Fitting a nanobody to a Microviridae nonstructural protein

A binder at this site had to deal with two kinds of chemistry at close quarters. The target, a nonstructural protein from an unclassified member of the Microviridae (possibly just one domain of it), offered a patch of phenylalanine, valine and methionine side chains flanked by both acids and arginines. The problem was to cover the greasy patch while giving the charged groups acceptable neighbors. All structures and binding changes described here came from a computer model's assessment of predicted interfaces, and none was measured.

The target sequence: MKHVVCAVRDSAMGAYMRPFFVPSTGMAVRSFSDEVNRKGEDNAIASHPEDYEIWHVADFDDVSGAFVSPDVGCVRLARAKDLVKEAL

The starting nanobody: QVQLQESGGGLVQPGGSLRLSCAASGSISSNVTIGWYRQAPGKQREPVAISTWLGTIHYAEPVKGRFTISRDNAQNKVYLQMNSLKPEDTAVYYCWLDRVLTSRESWGQGTQVTVSS

Co-folded model of the target and the binder:
Amino acid sequence: MKHVVCAVRDSAMGAYMRPFFVPSTGMAVRSFSDEVNRKGEDNAIASHPEDYEIWHVADFDDVSGAFVSPDVGCVRLARAKDLVKEAL
Amino acid sequence: QVQLQESGGGLVQPGGSLRLSCAASGSISSNVTIGWYRQAPGKQREPVAISTWLGTIHYAEPVKGRFTISRDNAQNKVYLQMNSLKPEDTAVYYCWLDRVLTSRESWGQGTQVTVSS
Repeated sequence: MKHVVCAVRDSAMGAYMRPFFVPSTGMAVRSFSDEVNRKGEDNAIASHPEDYEIWHVADFDDVSGAFVSPDVGCVRLARAKDLVKEAL
Repeated sequence: QVQLQESGGGLVQPGGSLRLSCAASGSISSNVTIGWYRQAPGKQREPVAISTWLGTIHYAEPVKGRFTISRDNAQNKVYLQMNSLKPEDTAVYYCWLDRVLTSRESWGQGTQVTVSS
């Protein structure tokens, strides 16, 4: 079975944050959208959405124990700035 | 940074019960793994009960069947119901939180639990 591995990328630093397992890339985008729009303190993603992206960086194969790159390399799933929900 | 405040610790006789509470200063409803660690004197801090951001619950083997974690996302609280307490459960219990997408951890100051005759 393959397990999806995603990470938030900080484009200002040019680096990926700690990767995490998630059931699907679709859920990764939903979770990232929730974080982008979370009100409250201590939220760099919401404060600087131009600097953050959600990426699919690997799959983990639980039979072989290997992390495998997506066929085309890491895939940007979304940019935080495109997920900001403006006041209506 | 999220602030965590534990309460509910104290002195209890073996076989007794306590309920620990942890109040978070921010939302715990999305993208948050939260739970309880404990540290006995002279020992390493160890996980006790963890409620993951995906809805999975994990217990340390010594506490399975006796301890129950629950979370109230609406009130930003997590609880640890501790039943059938034993002297080896004596420790400082810490609330712990991780914002999964950004790896932002928070720790409470701890609450003492003492199980003694």

Residues are numbered sequentially along each chain, without an antibody numbering scheme. Each design was made from the best one so far, the incumbent, and compared with it.

The first design made the edit Arg99Leu in the nanobody's third binding loop, CDR3. The arginine had rested against the target's Arg38, putting two positive charges close together. Computed binding went down sharply. The model could no longer place the nanobody with confidence, so there were no new contacts to inspect. Removing an apparent repulsion was not enough, perhaps because the long, charged side chain also suited the acids nearby.

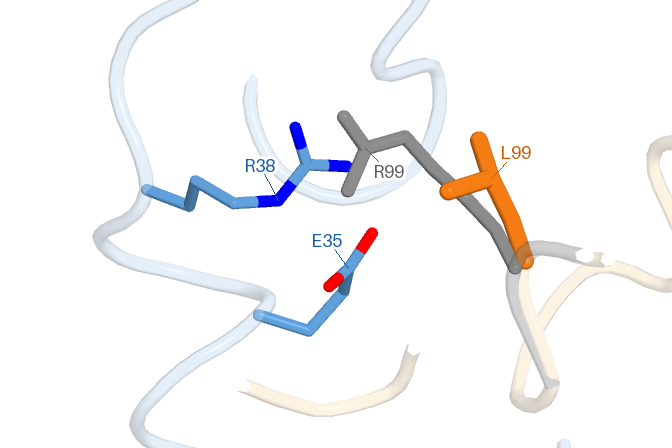
Arg99Leu beside the target's Glu35 and Arg38, with the old side chain in gray, the new one in orange and target residues in blue. In every panel, a dashed line is a polar contact in that particular model; a bond that most other predictions lack is treated as absent in the text.

Next came Asn31Lys in CDR1. The asparagine had sat against the target's Ser31, hydrogen bonding to that residue, including its backbone, and to Glu35. Predicted affinity fell steeply, and no reliable binding arrangement emerged. A lysine might seem a natural partner for a glutamate, but it probably could not reproduce the short-range hydrogen bonds of a compact amide.

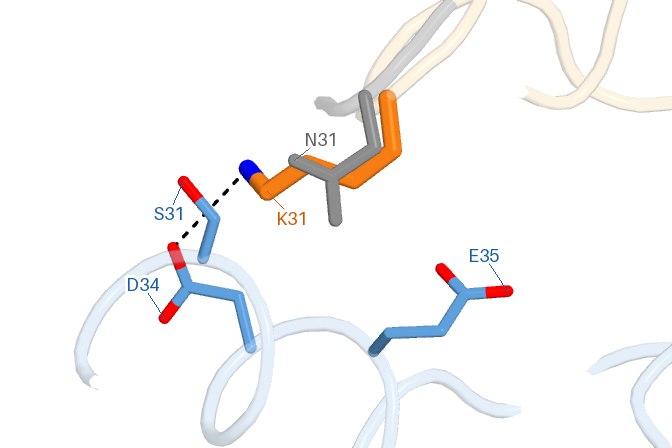
Asn31Lys with the target's Ser31, Asp34 and Glu35.

Arg99Tyr, Thr102Tyr and Arg104Lys were tried together in CDR3. Arg99 had lain against the target's Arg38, Thr102 against Met17 and Ile45, and Arg104 had just grazed Asp42. The modelled interaction got much weaker. The complex was too uncertain to interpret, and although two new aromatic rings may have crowded the loop, the loss could not be assigned to any one edit.

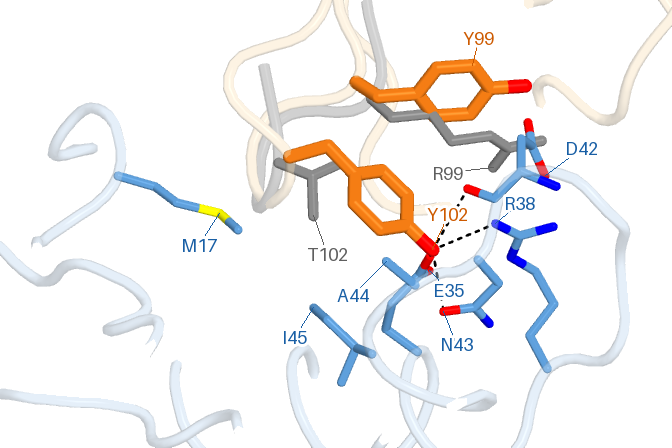
Thr102Tyr and Arg99Tyr among target residues including Met17, Glu35, Arg38 and Ile45.

Ser30Thr added a methyl group to a CDR1 residue that had only brushed the target's Asp34. The edit was predicted to strengthen binding, and this design became the incumbent. The threonine settled against both Asp34 and Arg38 of the target, although the nanobody's Leu101 lost its contact with the target's Ser31. Even charged side chains have carbon stems to pack against, and the extra methyl probably filled space beside them.

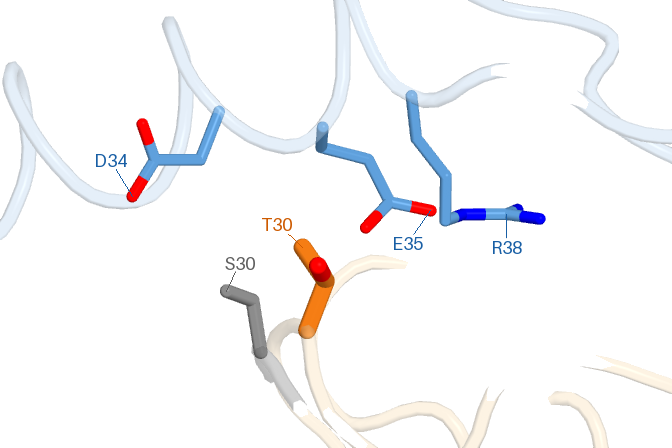
Ser30Thr with the target's Asp34, Glu35 and Arg38.

With Thr30 in place, the next design combined Asn31Asp, Leu54Ile and Asp98Arg. Asn31 had hydrogen bonded to the target's Ser31 and Glu35, Leu54 in CDR2 had covered Pro23 and Met27, and Asp98 in CDR3 had formed a salt bridge with Arg18. Computed binding dropped heavily, with no dependable structure to examine. The edits would have put an acid beside the target's Glu35 and a base beside its Arg18. Either mismatch could have hurt, but this design did not separate them from each other or from the isoleucine.

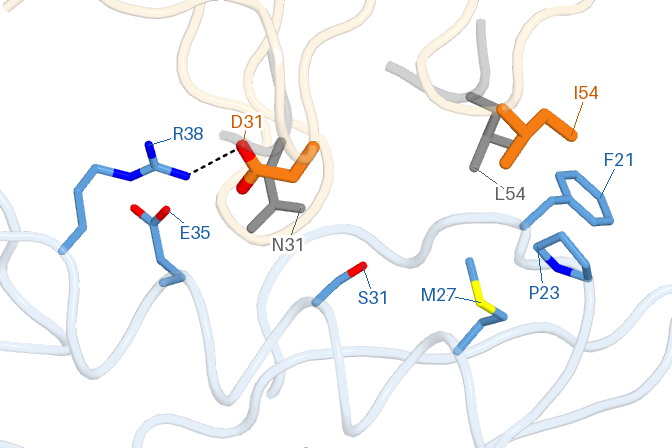
Leu54Ile and Asn31Asp near target residues including Pro23, Met27, Ser31 and Glu35.

Trp53Gln replaced the CDR2 tryptophan that had lain across the target's Phe20 and Val22. Predicted affinity fell a long way. The glutamine made only glancing contact with the target's Phe21, and the nanobody's Thr30 came away from Arg38. A smaller, flexible side chain was presumably a poor substitute for a broad ring on this hydrophobic surface.

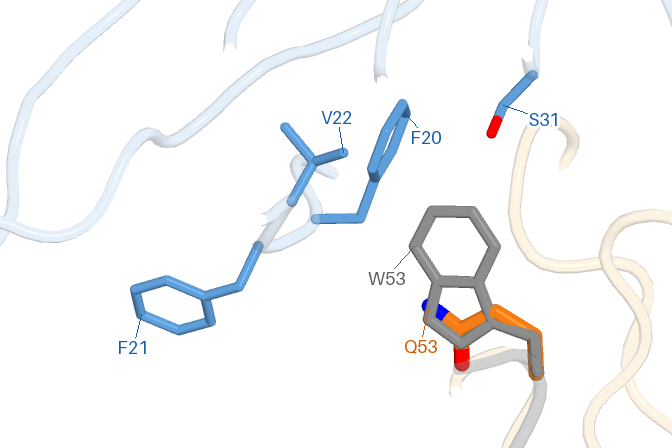
Trp53Gln with the target's Phe20, Phe21, Val22 and Ser31.

Asn31Gln kept the amide that had bonded to the target's Ser31 and Glu35 but set it one carbon farther out. The modelled interaction became far weaker, and the nanobody had no well-defined position. Together with the lysine result, this suggested that reach mattered here, since even the same functional group did not serve on a longer stalk.

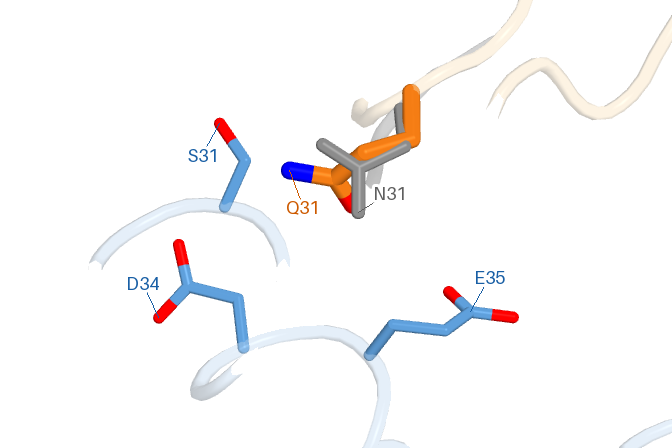
Asn31Gln with the target's Ser31, Asp34 and Glu35.

Ser103Gly removed a CDR3 side chain from a residue that had touched and hydrogen bonded to the target's Arg18. Computed binding went up, and Gly103 joined Thr30 in the incumbent. The glycine scarcely reached Arg18. Elsewhere, the nanobody's Leu101 regained the target's Ser31, while its Thr102 let go of Ile45. Glycine permits backbone angles that other residues resist, so the loop may have seated itself more comfortably, though the contacts alone did not explain the gain.

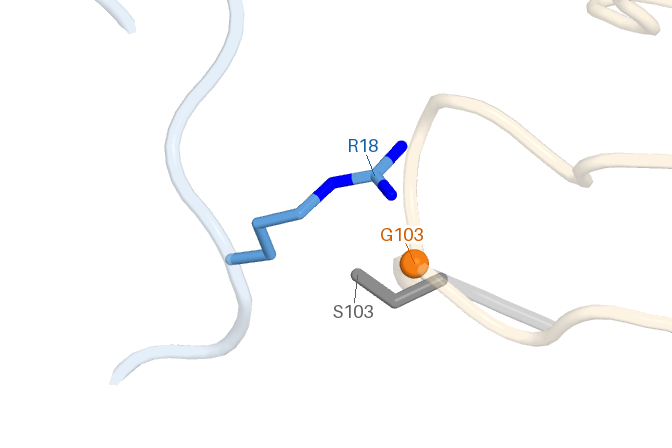
Ser103Gly beside the target's Arg18.

Arg99Asp reversed the charge of the nanobody residue lying against the target's Arg38. It was predicted to weaken binding greatly. The aspartate ended up near the target's Glu35, exchanging one like-charge pairing for another. CDR1 shifted too: its Ser27 and Ser29 picked up target contacts, but Thr30 lost Asp34 and Arg38, and Asn31 lost its hydrogen bond to Glu35. As with leucine, the likely lesson was that arginine suited this partly acidic neighborhood better than its positive neighbor implied.

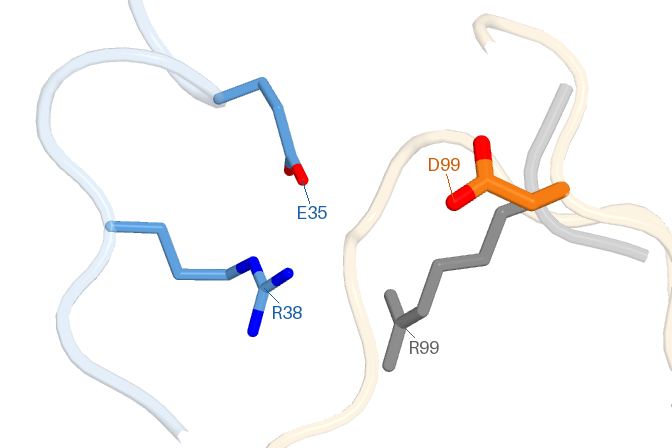
Arg99Asp with the target's Glu35 and Arg38.

Another design brought together Gly26Arg, Asn31Gln and Leu101Met. Gly26 in CDR1 had skimmed the target's Glu41, Asn31 had bonded to Ser31 and Glu35, and Leu101 in CDR3 had nestled among Val8, Phe20, Ser31, Phe32 and Glu35. Predicted affinity plunged, and the model found no convincing complex. Asn31Gln had already done as much by itself, so little could be learned about the other two edits.

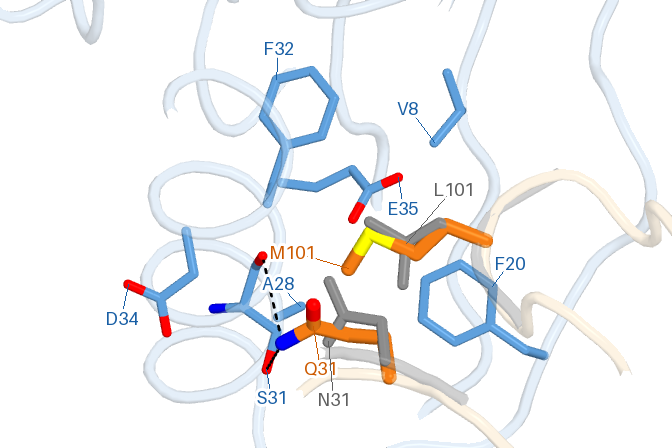
Leu101Met and Asn31Gln among target residues including Val8, Phe20, Ser31, Phe32 and Glu35.

Gly26Lys, Leu101Phe and Gly103Lys enlarged three nanobody residues. The glycines had lightly touched the target's Glu41 and Arg18, respectively, and the leucine had occupied the pocket around Phe20 and Phe32. The modelled interaction weakened severely. Phe101 kept the leucine's neighbors, Lys26 grazed the target's Asp42, and Lys103 lay against Arg18. Meanwhile the nanobody's Val100 lost its backbone hydrogen bond to Arg18, Thr102 left Met17, and Asn31 no longer packed against the target's Ser31. Added bulk may have displaced CDR3, and a lysine beside an arginine was unlikely to help, but neither cause was isolated.

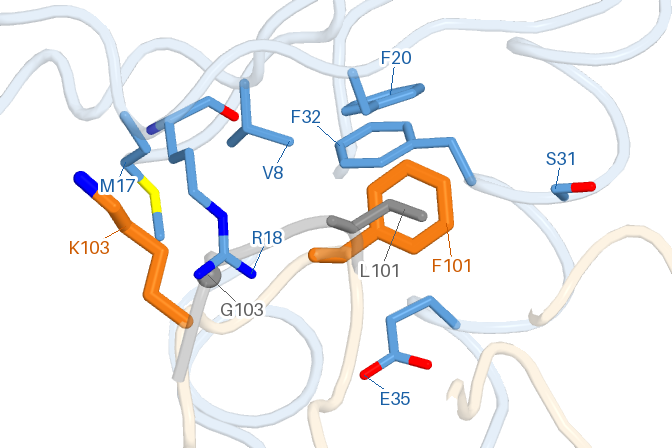
Leu101Phe and Gly103Lys with target residues including Val8, Met17, Arg18, Phe20 and Phe32.

Ser29Thr changed a CDR1 residue that had no lasting contact with the target. Computed binding stayed about the same, and the incumbent was kept. The threonine found no steady partner either, so its methyl group apparently had nothing to rest on, unlike the one added next door at position 30.

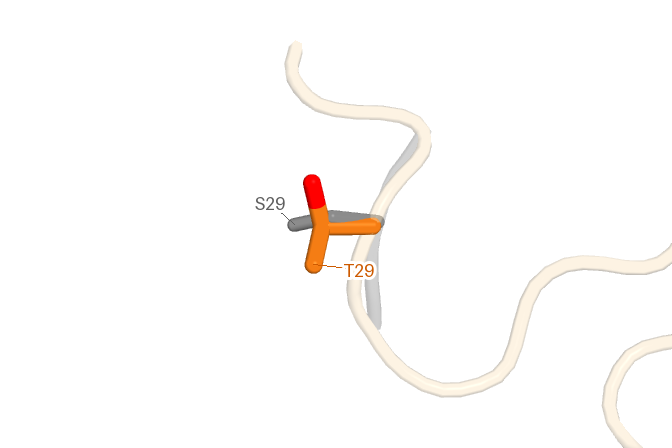
Ser29Thr, with no target residue near enough to be drawn.

Trp53Met put a flexible hydrophobic chain in place of the ring covering the target's Phe20 and Val22. Predicted affinity fell. The methionine lost both partners and only brushed the target's Ser31. The setback was smaller than with glutamine, which suggested that greasiness helped somewhat but that the tryptophan's size and flat shape mattered as well.

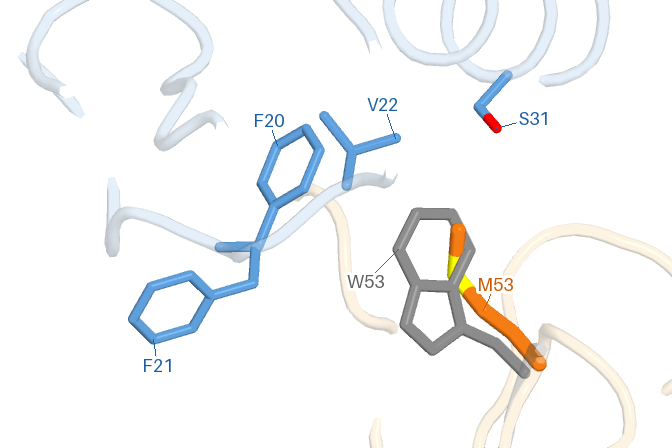
Trp53Met with the target's Phe20, Phe21, Val22 and Ser31.

Ser29Thr returned alongside Thr33Ser in CDR1 and Thr52Glu in CDR2. None of the old residues had been in steady contact with the target. The modelled interaction got stronger, and all three edits passed into the incumbent. The new residues made no steady contacts either, leaving the gain unexplained. An indirect effect on loop shape or overall charge was possible. Since Ser29Thr alone had been neutral, the benefit probably involved one or both of the other edits, or the combination.

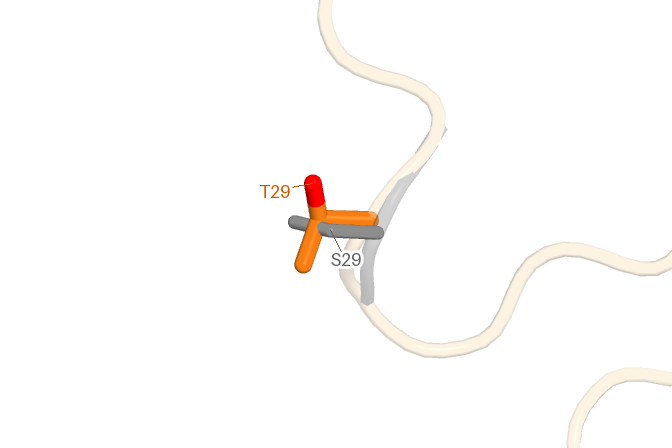
Ser29Thr, one of this design's edits, with no target residue within drawing range.

Leu54Ala trimmed the CDR2 leucine, which in this incumbent rested on the target's Pro23. Computed binding went down by a wide margin. The alanine had no stable contact with the target, most likely because a lone methyl could not reach the proline ring. A residue with a modest footprint had evidently been contributing a good deal.

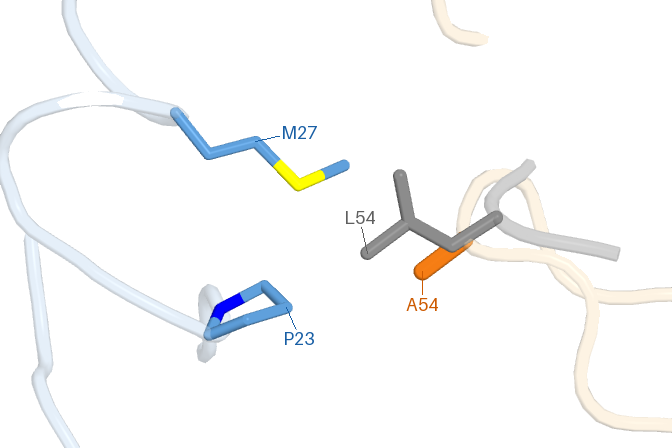
Leu54Ala with the target's Pro23 and Met27.

Leu101Val shortened the CDR3 side chain lodged among the target's Val8, Phe20, Ser31, Phe32 and Glu35. The edit was predicted to weaken binding. Valine kept Phe20, Ser31 and Phe32 but lost Val8 and Glu35. The nanobody's Val2 and Arg99 gained contacts with the target's Glu41, the latter a salt bridge, while Thr30 lost Arg38 and Asn31 traded its hydrogen bond with Glu35 for one with the target's Ser31. These adjustments apparently could not make up for a less completely filled pocket.

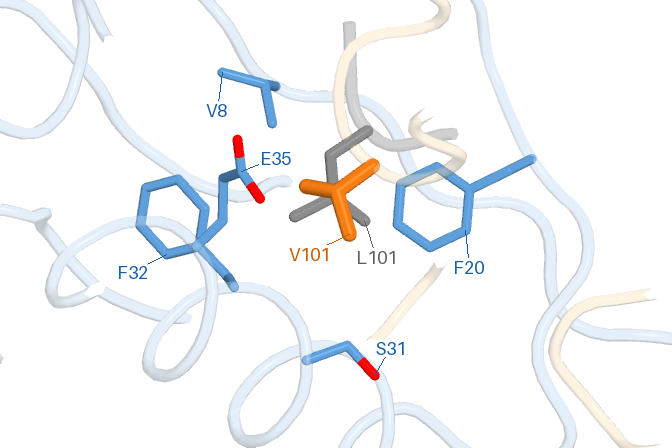
Leu101Val with the target's Val8, Phe20, Ser31, Phe32 and Glu35.

The best design overall carried Ser29Thr, Ser30Thr, Thr33Ser, Thr52Glu and Ser103Gly. Its predicted binding was far stronger than that of the starting nanobody, and its interface was modelled with confidence.

The final sequence: QVQLQESGGGLVQPGGSLRLSCAASGSITTNVSIGWYRQAPGKQREPVAISEWLGTIHYAEPVKGRFTISRDNAQNKVYLQMNSLKPEDTAVYYCWLDRVLTGRESWGQGTQVTVSS

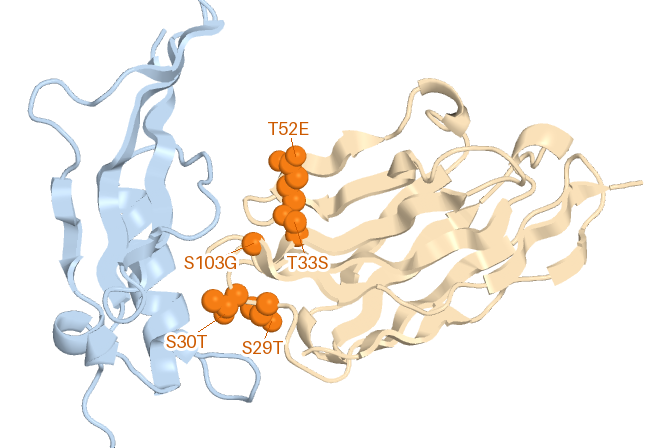
The whole final complex, with the target in pale blue, the nanobody in pale orange and the side chains that differ from the start as orange spheres.

For this target, the predictions favored a hydrophobic center built from the nanobody's Trp53, Leu54 and Leu101. That meant a broad aromatic ring over the target's Phe20 and Val22, a side chain long enough to reach Pro23, and a leucine in the pocket lined by Val8, Phe20 and Phe32. The nanobody's Val100 and Thr102 extended the cover over the target's Phe20 and Met17, although neither was tested alone.

Around that center, the predictions favored the short amide of the nanobody's Asn31 against the target's Ser31 and Glu35, a threonine at position 30 against Asp34 and Arg38, and a glycine at position 103. The best design also kept Asp98 paired with the target's Arg18, while its Arg99 and Arg104 both formed salt bridges with Asp42. The model argued against shrinking the hydrophobic anchors, lengthening Asn31, or replacing Arg99 merely because another arginine lay beside it.